User: What is the target, and where does the binder sit on it?

Target sequence: MWIKLSASGIKLSVEQMKTMRIFEGVTKVSPLDCIIDKKLDRIIFLVKRGTVGMAIGRNGTNIKKLKSIFGKDVDIVENDEEPERLIKNALGPAKVLKVDVVDRKRKGKIAFVKVSRDERGLAIGKDGRNIERARVIAKRHFDIENVIIA

Starting binder sequence: SEEERQRREDEEILRHLAEKEDKMREELRLWGPDGDDGFDANEFRALLIEQEYAARALNDPELRGRAQRVQRAAQRAFDRRDRDELARIFGLD

Predicted complex (target, then binder):
């Protein structure tokens, strides 16, 4: 397995780099990261702020093509340098009211996410799909050990 | 039934709250009257946030009201760094 660090210092496998090349070829957007989630049978791409629309394509043409090529679901998340904003972006369409990141001396970082009561199910997603996306991104990019939704 | 599901959910929430209260007491023991530097204020703040979220989730309005009052009192005492009041709230002595 070949490991390469991205510009942000994130480790990338050969499989991830090949997957990111396909994404760029289809969307014309250079992704910042790629997470291959075998448990939920999806690929999660992290893209630069302001490029999500181009990555999805008009009427979702690009994301439909990517799903066909990869044979699995594709998620696109907008990057942010602030962990609170990135976690909000990673929770997708759910309305996030507040994110608190707390850095504990012995247990490390934890994030608390407040959503309206009506939105908790959407924030978690079917089979934890949305909360697990946020958790993986937060751990990988900010060393946040857990994300908890109210 | 929906009522049975809500009661079981509340029982789990109350157990979770009791666990968080135990952890708050352990942190308070590290915060002695003489300024023990073992106390992790950020750990305690995280526990207070978890207490707030759990209390908010209770289905029974009576249980929710009681849990929220305890949490608000603990939050106020922590904001003032009033260790003695926190000890009284959680029964530390």
């Amino acid at each position: 397995m070949w490991i390469k660090l991205s510009a942000s210092g994130i480790k990338l496998s050969v499989e991830q780099m090949k997957t990111m090349r396909i994404f760029e070829g289809v969307t014309k957007v250079s992704p910042l990261d790629c997470i291959i989630d075998k448990k939920l049978d999806r690929i999660i791409f992290l893209v630069k702020r302001g490029t999500v629309g181009m990555a999805i394509g008009r009427n979702g043409t690009n994301i439909k093509k990517l799903k066909s090529i990869f044979g699995k679901d594709v998620d696109i998340v907008e990057n942010d340098e602030e962990p609170e904003r990135l976690i909000k972006n990673a929770l997708g369409p759910a309305k996030v009211l507040k994110v608190d990141v707390v850095d504990r001396k012995r247990k490390g970082k934890i994030a608390f996410v407040k959503v309206s009561r009506d939105e908790r199910g959407l924030a978690i997603g079917k089979d934890g799909r949305n909360i697990e996306r946020a958790r993986v991104i937060a751990k990988r990019h900010f060393d946040i050990e857990n994300v908890i939704i109210a | 039934s929906e009522e049975e599901r809500q009661r079981r959910e509340d029982e789990e929430i109350l157990r979770h709250l009791a666990e968080k209260e135990d952890k708050m007491r352990e942190e308070l023991r590290l915060w002695g009257p003489d300024g023990d530097d073992g106390f992790d204020a950020n750990e305690f703040r995280a526990l207070l946030i978890e207490q707030e979220y759990a209390a908010r989730a209770l289905n029974d309005p009576e249980l929710r009201g009681r849990a929220q009052r305890v949490q608000r009192a603990a939050q106020r005492a922590f904001d003032r760094r009033d260790r003695d009041e926190l000890a009284r709230i959680f029964g530390l002595d």

Advisor: The target is a probable transcription termination protein, NusA, from the Asgard group. The 93-residue minibinder lays its second helix across strands and loops that include target Asp100, Arg104, Lys105 and Phe112. All residues discussed from 97 upward are the target's; lower numbers are the binder's. Every structure and binding outcome here is computed, with no measurement behind it.

User: The first round is Asp37→Ser/Asp40→Lys/Asn42→Asp/Tyr53→Leu. Asp37 grazes target Lys105, Asp40 hydrogen-bonds to that lysine's backbone, Asn42 meets Val102 and Asp103, and Tyr53 rests on Phe112, Val113 and Ala150. Is this variant going to bind worse?

Advisor: Yes, far worse in the prediction, with no reliable placement on the target. Lys40 may repel target Lys105, and leucine may cover the strands less well, but the effects cannot be separated. The start remains the parent sequence.

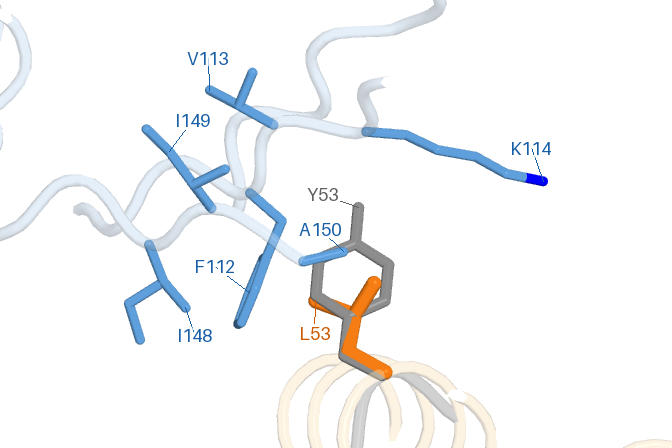
Tyr53→Leu overlaid on the earlier pose near target Phe112, Val113 and Ala150, with the old side chain gray, the new one orange and target residues blue. The close-ups each come from a single predicted structure, whose polar contacts are dashed; some don't hold up in repeat predictions, and the text doesn't count them.

User: Lys20 and Leu47 have no lasting target contact, Asn42 hydrogen-bonds to the backbone of target Asp103, and Arg56 to that of Val115. Lys20→Leu/Asn42→Gln/Leu47→Ile/Arg56→Trp: keep or toss, binding-wise?

Advisor: Keep; predicted binding improves, and all four enter the parent sequence. Trp56, on helix 2, lies against target Leu97, Lys114, Val115 and Ser116. Gln42 touches Val102, Asp103 and Arg104, while Leu20 and Ile47 stay off the interface. Tyr53 gains a hydrogen bond to target Asp100 as Arg45 loses its salt bridge there. The broad indole plausibly buries more surface, though no replacement can be credited alone.

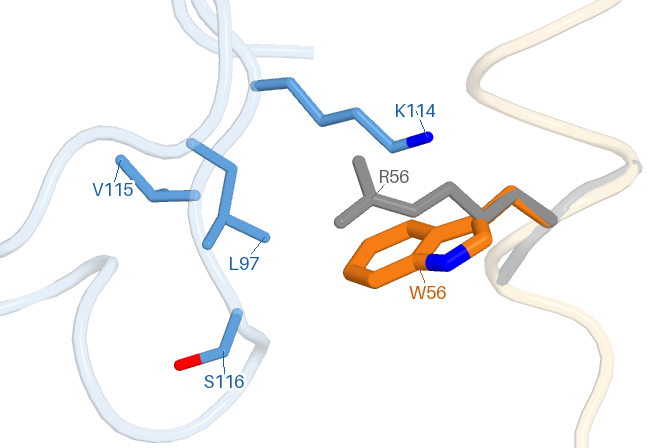
Arg56→Trp by target Leu97, Lys114, Val115 and Ser116, with the old binder overlaid on the new pose.

User: Gln42, on helix 2, now lies against target Val102, Asp103 and Arg104. Does Gln42→Glu help or hurt?

Advisor: It helps greatly, as modelled, and is carried forward. Glu42 itself holds no steady contact, but the binder shifts: Glu27 and Asp40 form salt bridges with target Lys105, and Glu43 settles against Arg104 while giving up Lys107. The new charge may disfavor sitting beside target Asp103, encouraging a pose that pairs other acids better.

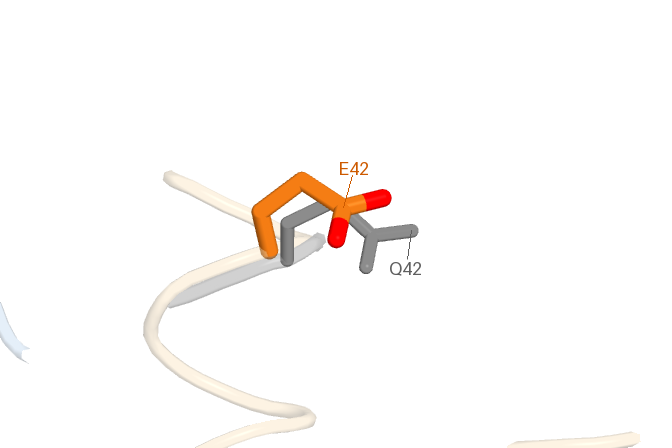
Gln42→Glu with the old binder overlaid on the new pose and no target residue near enough to draw.

User: Glu50, on the same helix, pairs with target Arg104 and leans on Phe112. What does Glu50→Val do to affinity?

Advisor: It lowers predicted affinity sharply. Valine still reaches Phe112 but cannot form the salt bridge, and the binder shifts, losing both bridges to target Lys105. The charge pair probably helps hold the whole pose.

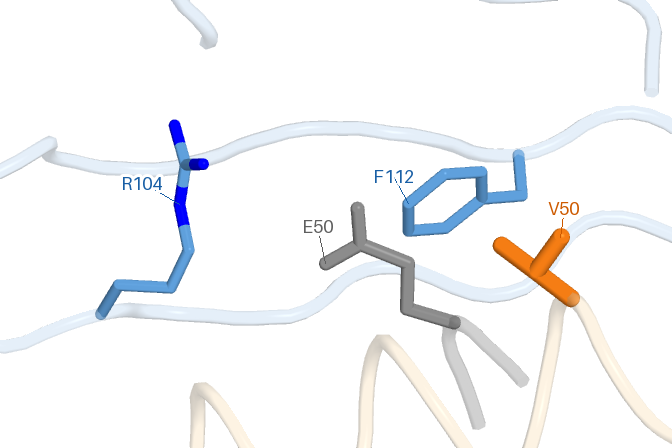
Glu50→Val beside target Arg104 and Phe112.

User: Next is Glu50→Trp/Glu52→Met/Tyr53→Trp/Leu58→Trp. Glu50 pairs with target Arg104, and Glu52 with Lys98 and Lys114. Tyr53 hydrogen-bonds to Asp100, and the backbone of loop residue Leu58 to Arg117. Relative to the parent sequence, would this be expected to raise or lower binding?

Advisor: Lower it, most likely, and by a lot. No dependable pose emerges. Removing two acids while adding three bulky rings could spoil both charge pairing and fit.

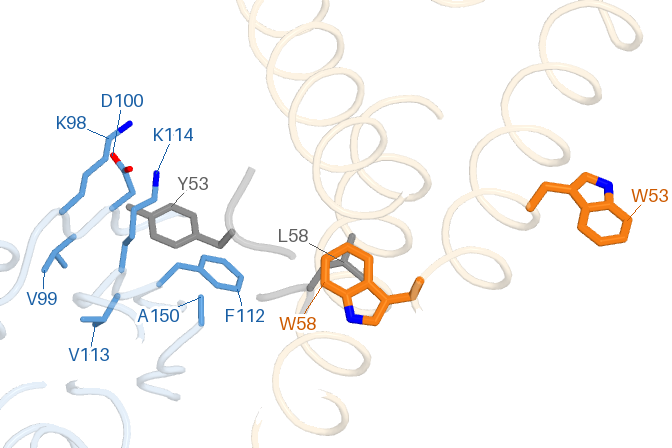
Tyr53→Trp/Leu58→Trp overlaid on the earlier pose, with target Lys98, Asp100, Phe112 and Lys114.

User: Asp40 pairs with target Lys105, and Glu52 with Lys98 and Lys114. Trp56 covers Leu97, Lys114 and Ala150, and Arg64, on helix 3, touches Arg117. Is Asp40→Gln/Glu52→Asp/Trp56→Tyr/Arg64→Tyr better, worse or the same as the parent sequence?

Advisor: Much worse, by prediction, and the binder cannot be placed with confidence. The lost charge at 40 and smaller ring at 56 are plausible causes, but neither is isolated.

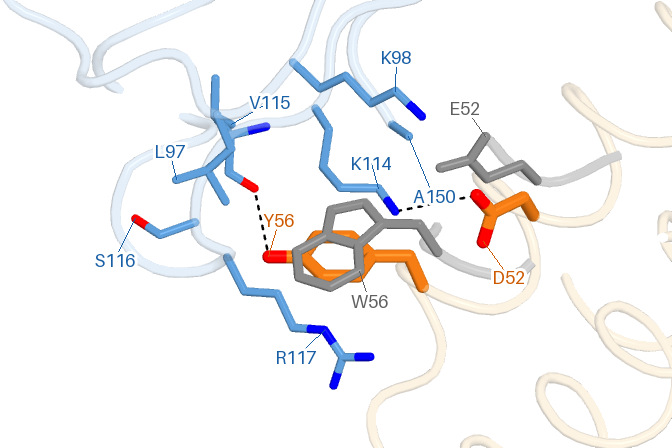
Trp56→Tyr/Glu52→Asp among target Leu97, Lys98, Lys114 and Arg117.

User: Back to Glu50, with its hold on target Arg104 and Phe112. Is the Glu50→Ser variant going to bind worse?

Advisor: Yes, computed binding is far worse. Serine only brushes Phe112, the Arg104 bridge disappears, and the shifted binder again loses its bridges to target Lys105. Since both a nonpolar and a small polar side chain fall short, the position seems to need glutamate's charge, perhaps also its reach.

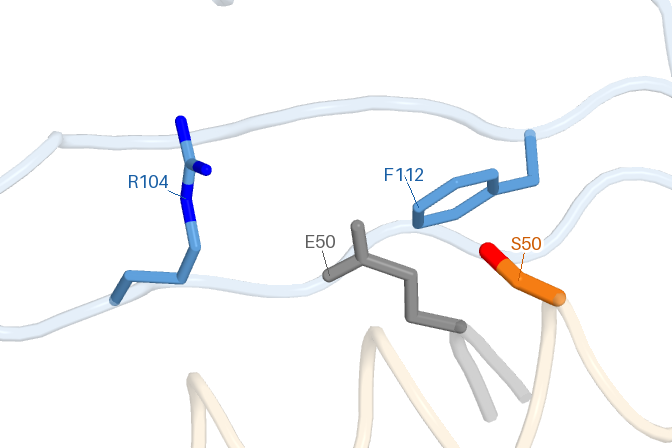
Glu50→Ser beside target Arg104 and Phe112.

User: Arg45 on helix 2, Pro61 and Arg80 on helix 3, and the terminal Asp93 all lack persistent target contacts. Arg45→Asn/Pro61→Ala/Arg80→Ala/Asp93→Ser: keep or toss?

Advisor: Toss; predicted binding worsens greatly. The new residues make no lasting contacts either, yet the binder takes a different pose. The contacts do not explain this result.

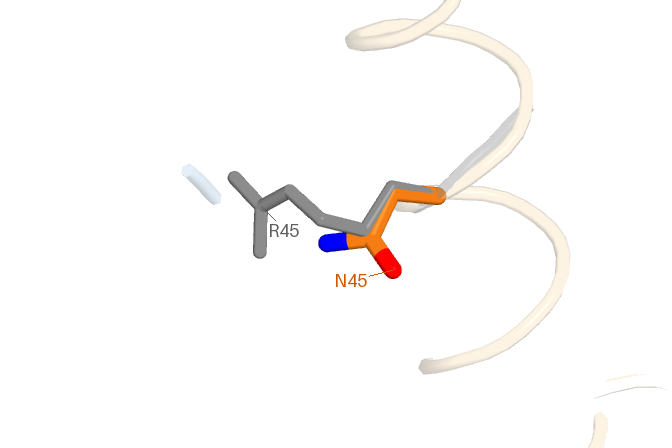
Arg45→Asn with the old binder overlaid on the new pose and no target residue within drawing range.

User: Tyr53 hydrogen-bonds to both the backbone and side chain of target Asp100, and nestles against Phe112, Val113, Lys114 and Ala150. Does Tyr53→Ile help or hurt?

Advisor: It hurts badly in the prediction, leaving no well-defined pose. Isoleucine has neither the flat ring nor the hydroxyl, so it probably sacrifices packing and hydrogen bonding together.

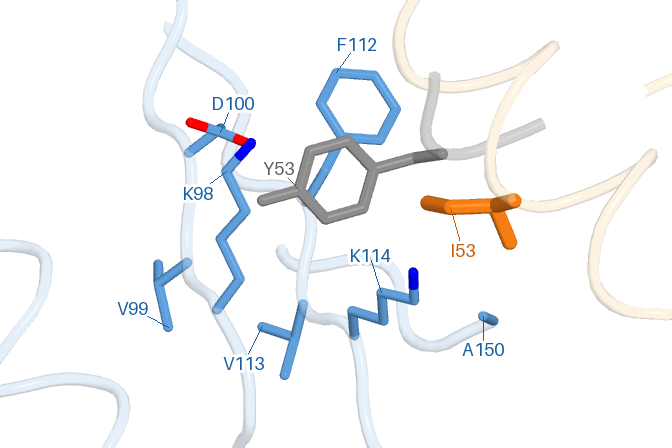
Tyr53→Ile among target Asp100, Phe112, Val113, Lys114 and Ala150.

User: With that same tyrosine spanning target Asp100 and Phe112, what does Tyr53→Leu do to affinity?

Advisor: It lowers modelled affinity steeply. Leucine still touches target Phe112, Lys114 and Ala150, but the Asp100 hydrogen bonds vanish, and a shift in pose costs the Lys105 salt bridges. Hydrophobic contact alone appears insufficient here.

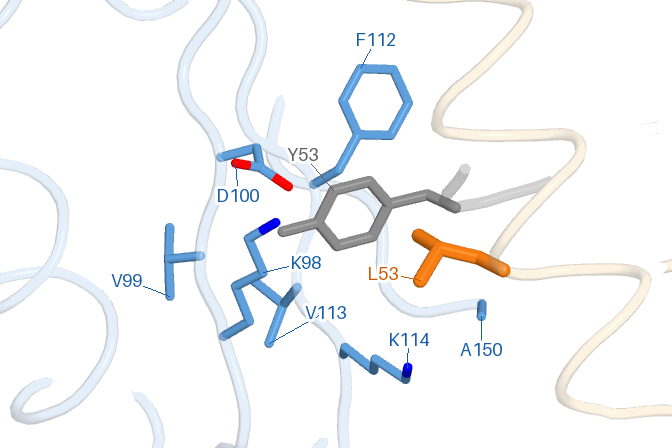
Tyr53→Leu among target Asp100, Phe112, Lys114 and Ala150.

User: Glu43, early in helix 2, lies against target Arg104 and Lys105, forming a salt bridge with the first and a hydrogen bond to the backbone of the second. Would Glu43→Ile be expected to raise or lower binding relative to the parent sequence?

Advisor: Lower it, most likely, by a wide margin. No trustworthy pose is found. Isoleucine's side chain can make neither polar interaction, which suggests the carboxylate anchors this end of the helix.

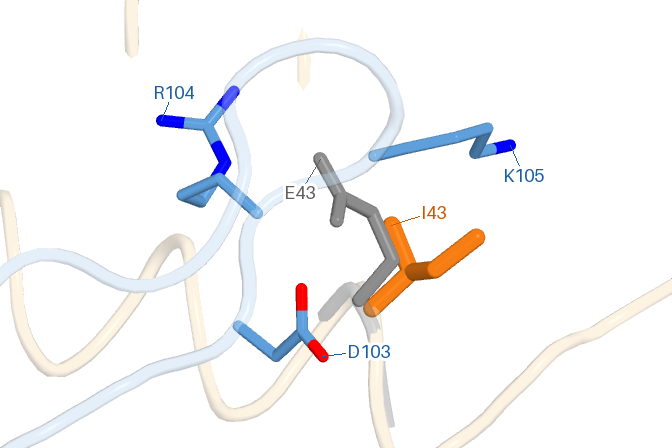
Glu43→Ile overlaid on the earlier pose near target Asp103, Arg104 and Lys105.

User: Lys23, on helix 1, sits near target Arg104, which is also positive. Is Lys23→Glu better, worse or the same as the parent sequence?

Advisor: Better, as predicted, and it joins the parent sequence. Glu23 forms a salt bridge with Arg104, alongside those from Glu43 and Glu50. Reversing the charge likely turns a repulsion into an attraction.

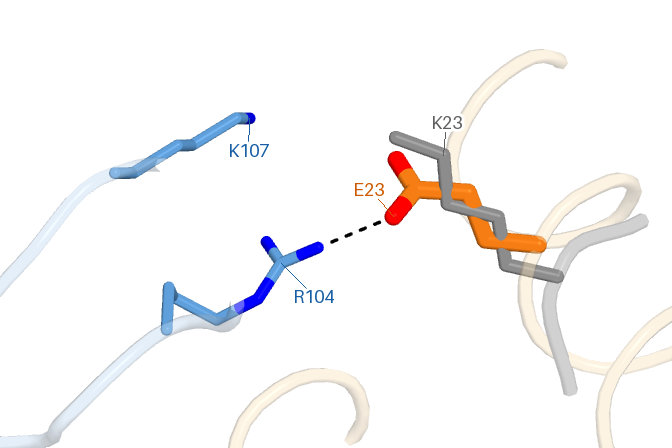
Lys23→Glu near target Arg104 and Lys107.

User: Glu52, on helix 2, bridges to target Lys98 and Lys114 while lying near the acidic Asp100. Is the Glu52→Asp variant going to bind worse?

Advisor: No, it is expected to bind about equally, and the parent sequence retains glutamate. The shorter aspartate keeps Lys114 but loses Lys98, so that second bridge seems dispensable. This replacement alone probably does not account for the sixth round's drop, although the parent sequence differs there.

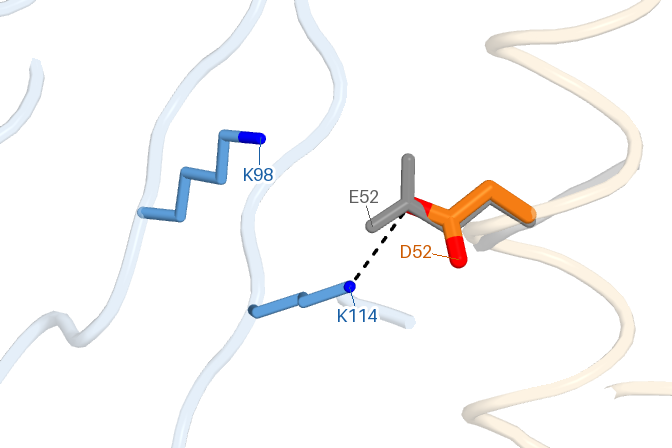
Glu52→Asp beside target Lys98 and Lys114.

User: Glu9 pairs with target Arg120, Ile49 rests on Asp100 and Val102, Tyr53 spans Asp100 and the Phe112 patch, and Leu58's backbone bonds to Arg117. Glu9→Val/Ile49→Met/Tyr53→Thr/Leu58→Phe: keep or toss?

Advisor: Toss; computed binding falls a long way. Met49 and Phe58 preserve the old contacts, but Val9 loses Arg120 and Thr53 touches only Phe112. Given the single replacements at 53, losing tyrosine is the leading suspect, though the others may contribute.

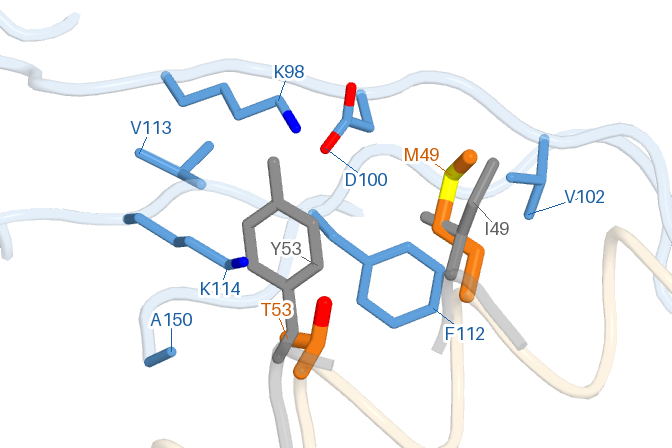
Tyr53→Thr/Ile49→Met with target Asp100, Val102, Phe112 and Lys114.

User: Along helix 2, Ile49 meets target Asp100 and Val102, Glu50 holds Arg104, Tyr53 bonds to Asp100, and Trp56 covers Leu97 and Lys114 while bonding to Val115's backbone. Does Ile49→Leu/Glu50→Asp/Tyr53→Thr/Trp56→Gln help or hurt?

Advisor: It hurts predicted binding severely. Leu49 touches target Asp100 and Phe112, and Asp50 keeps the Arg104 bridge. However, Thr53 loses the Asp100 bonds, Gln56 loses Leu97, Lys114 and Val115, and the unchanged Glu52 loses its salt bridges. Removing both aromatic rings probably undermines this end of the interface.

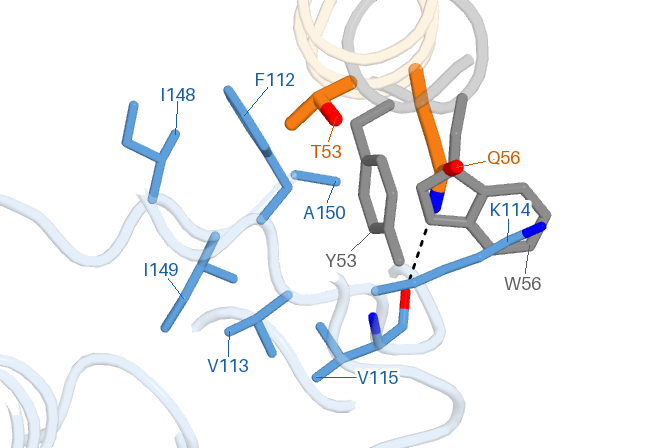
Tyr53→Thr/Trp56→Gln with target Phe112, Lys114, Val115 and Ala150.

User: Glu9, on helix 1, forms a salt bridge with target Arg120. What does Glu9→Tyr do to affinity?

Advisor: Nothing meaningful; predicted affinity holds steady, and Glu9 stays. Tyrosine merely skims target Arg120 and Ile149. The lost bridge appears to contribute little, perhaps because water competes for it at the edge of the site.

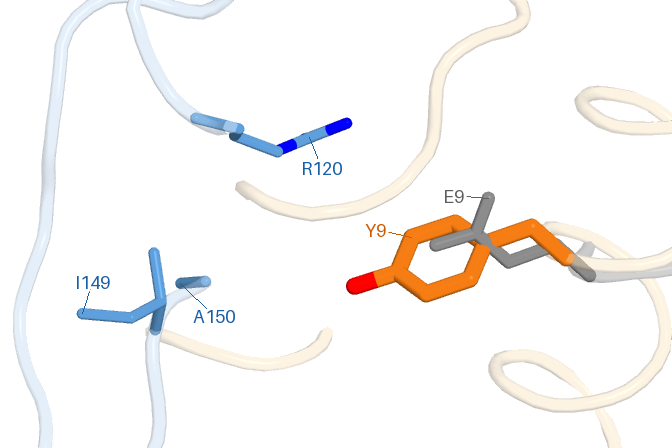
Glu9→Tyr near target Arg120, Ile149 and Ala150.

User: Which design comes out best overall?

Advisor: The one carrying Lys20→Leu/Lys23→Glu/Asn42→Glu/Leu47→Ile/Arg56→Trp. It is predicted to bind far better than the start, with a confidently modelled interface.

Final binder sequence: SEEERQRREDEEILRHLAELEDEMREELRLWGPDGDDGFDAEEFRAILIEQEYAAWALNDPELRGRAQRVQRAAQRAFDRRDRDELARIFGLD

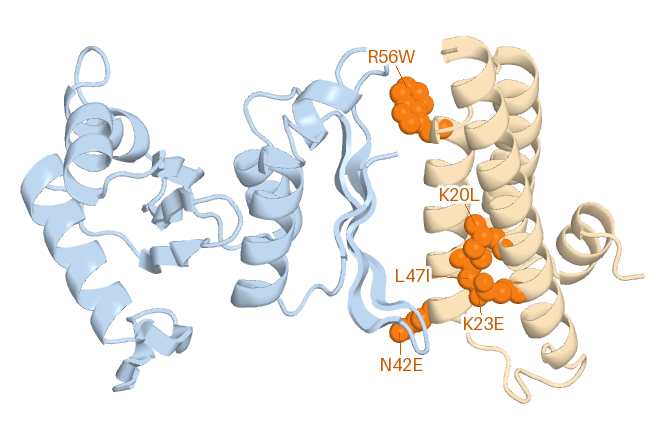
The whole final complex, with the target pale blue, the binder pale orange and side chains that differ from the start as orange spheres.

User: What does this target want from a binder?

Advisor: The predictions favor acids facing its basic stretch and aromatic rings lying on its strands. Binder Glu23, Glu43 and Glu50 converge on target Arg104, each supported by a single replacement, while Glu27 and Asp40 pair with target Lys105. Glutamate is also favored over glutamine at 42, apparently through its effect on the pose.

On the strands, the predictions favor tyrosine at 53, with its ring against target Phe112 and hydrogen bonds to Asp100. Trp56 covers target Leu97, Lys114 and Ala150, though its support comes only from combined replacements. Ala46 and Ile49 add nonpolar contact with target Val102. Position 9 tolerates tyrosine, and 52 tolerates a shorter acid.

The predictions argue against lysine at 23, uncharged side chains at 43 or 50, and aliphatic substitutes for Tyr53. They also caution against assuming that residues without target contacts are free to change, since replacing several together can alter the whole pose.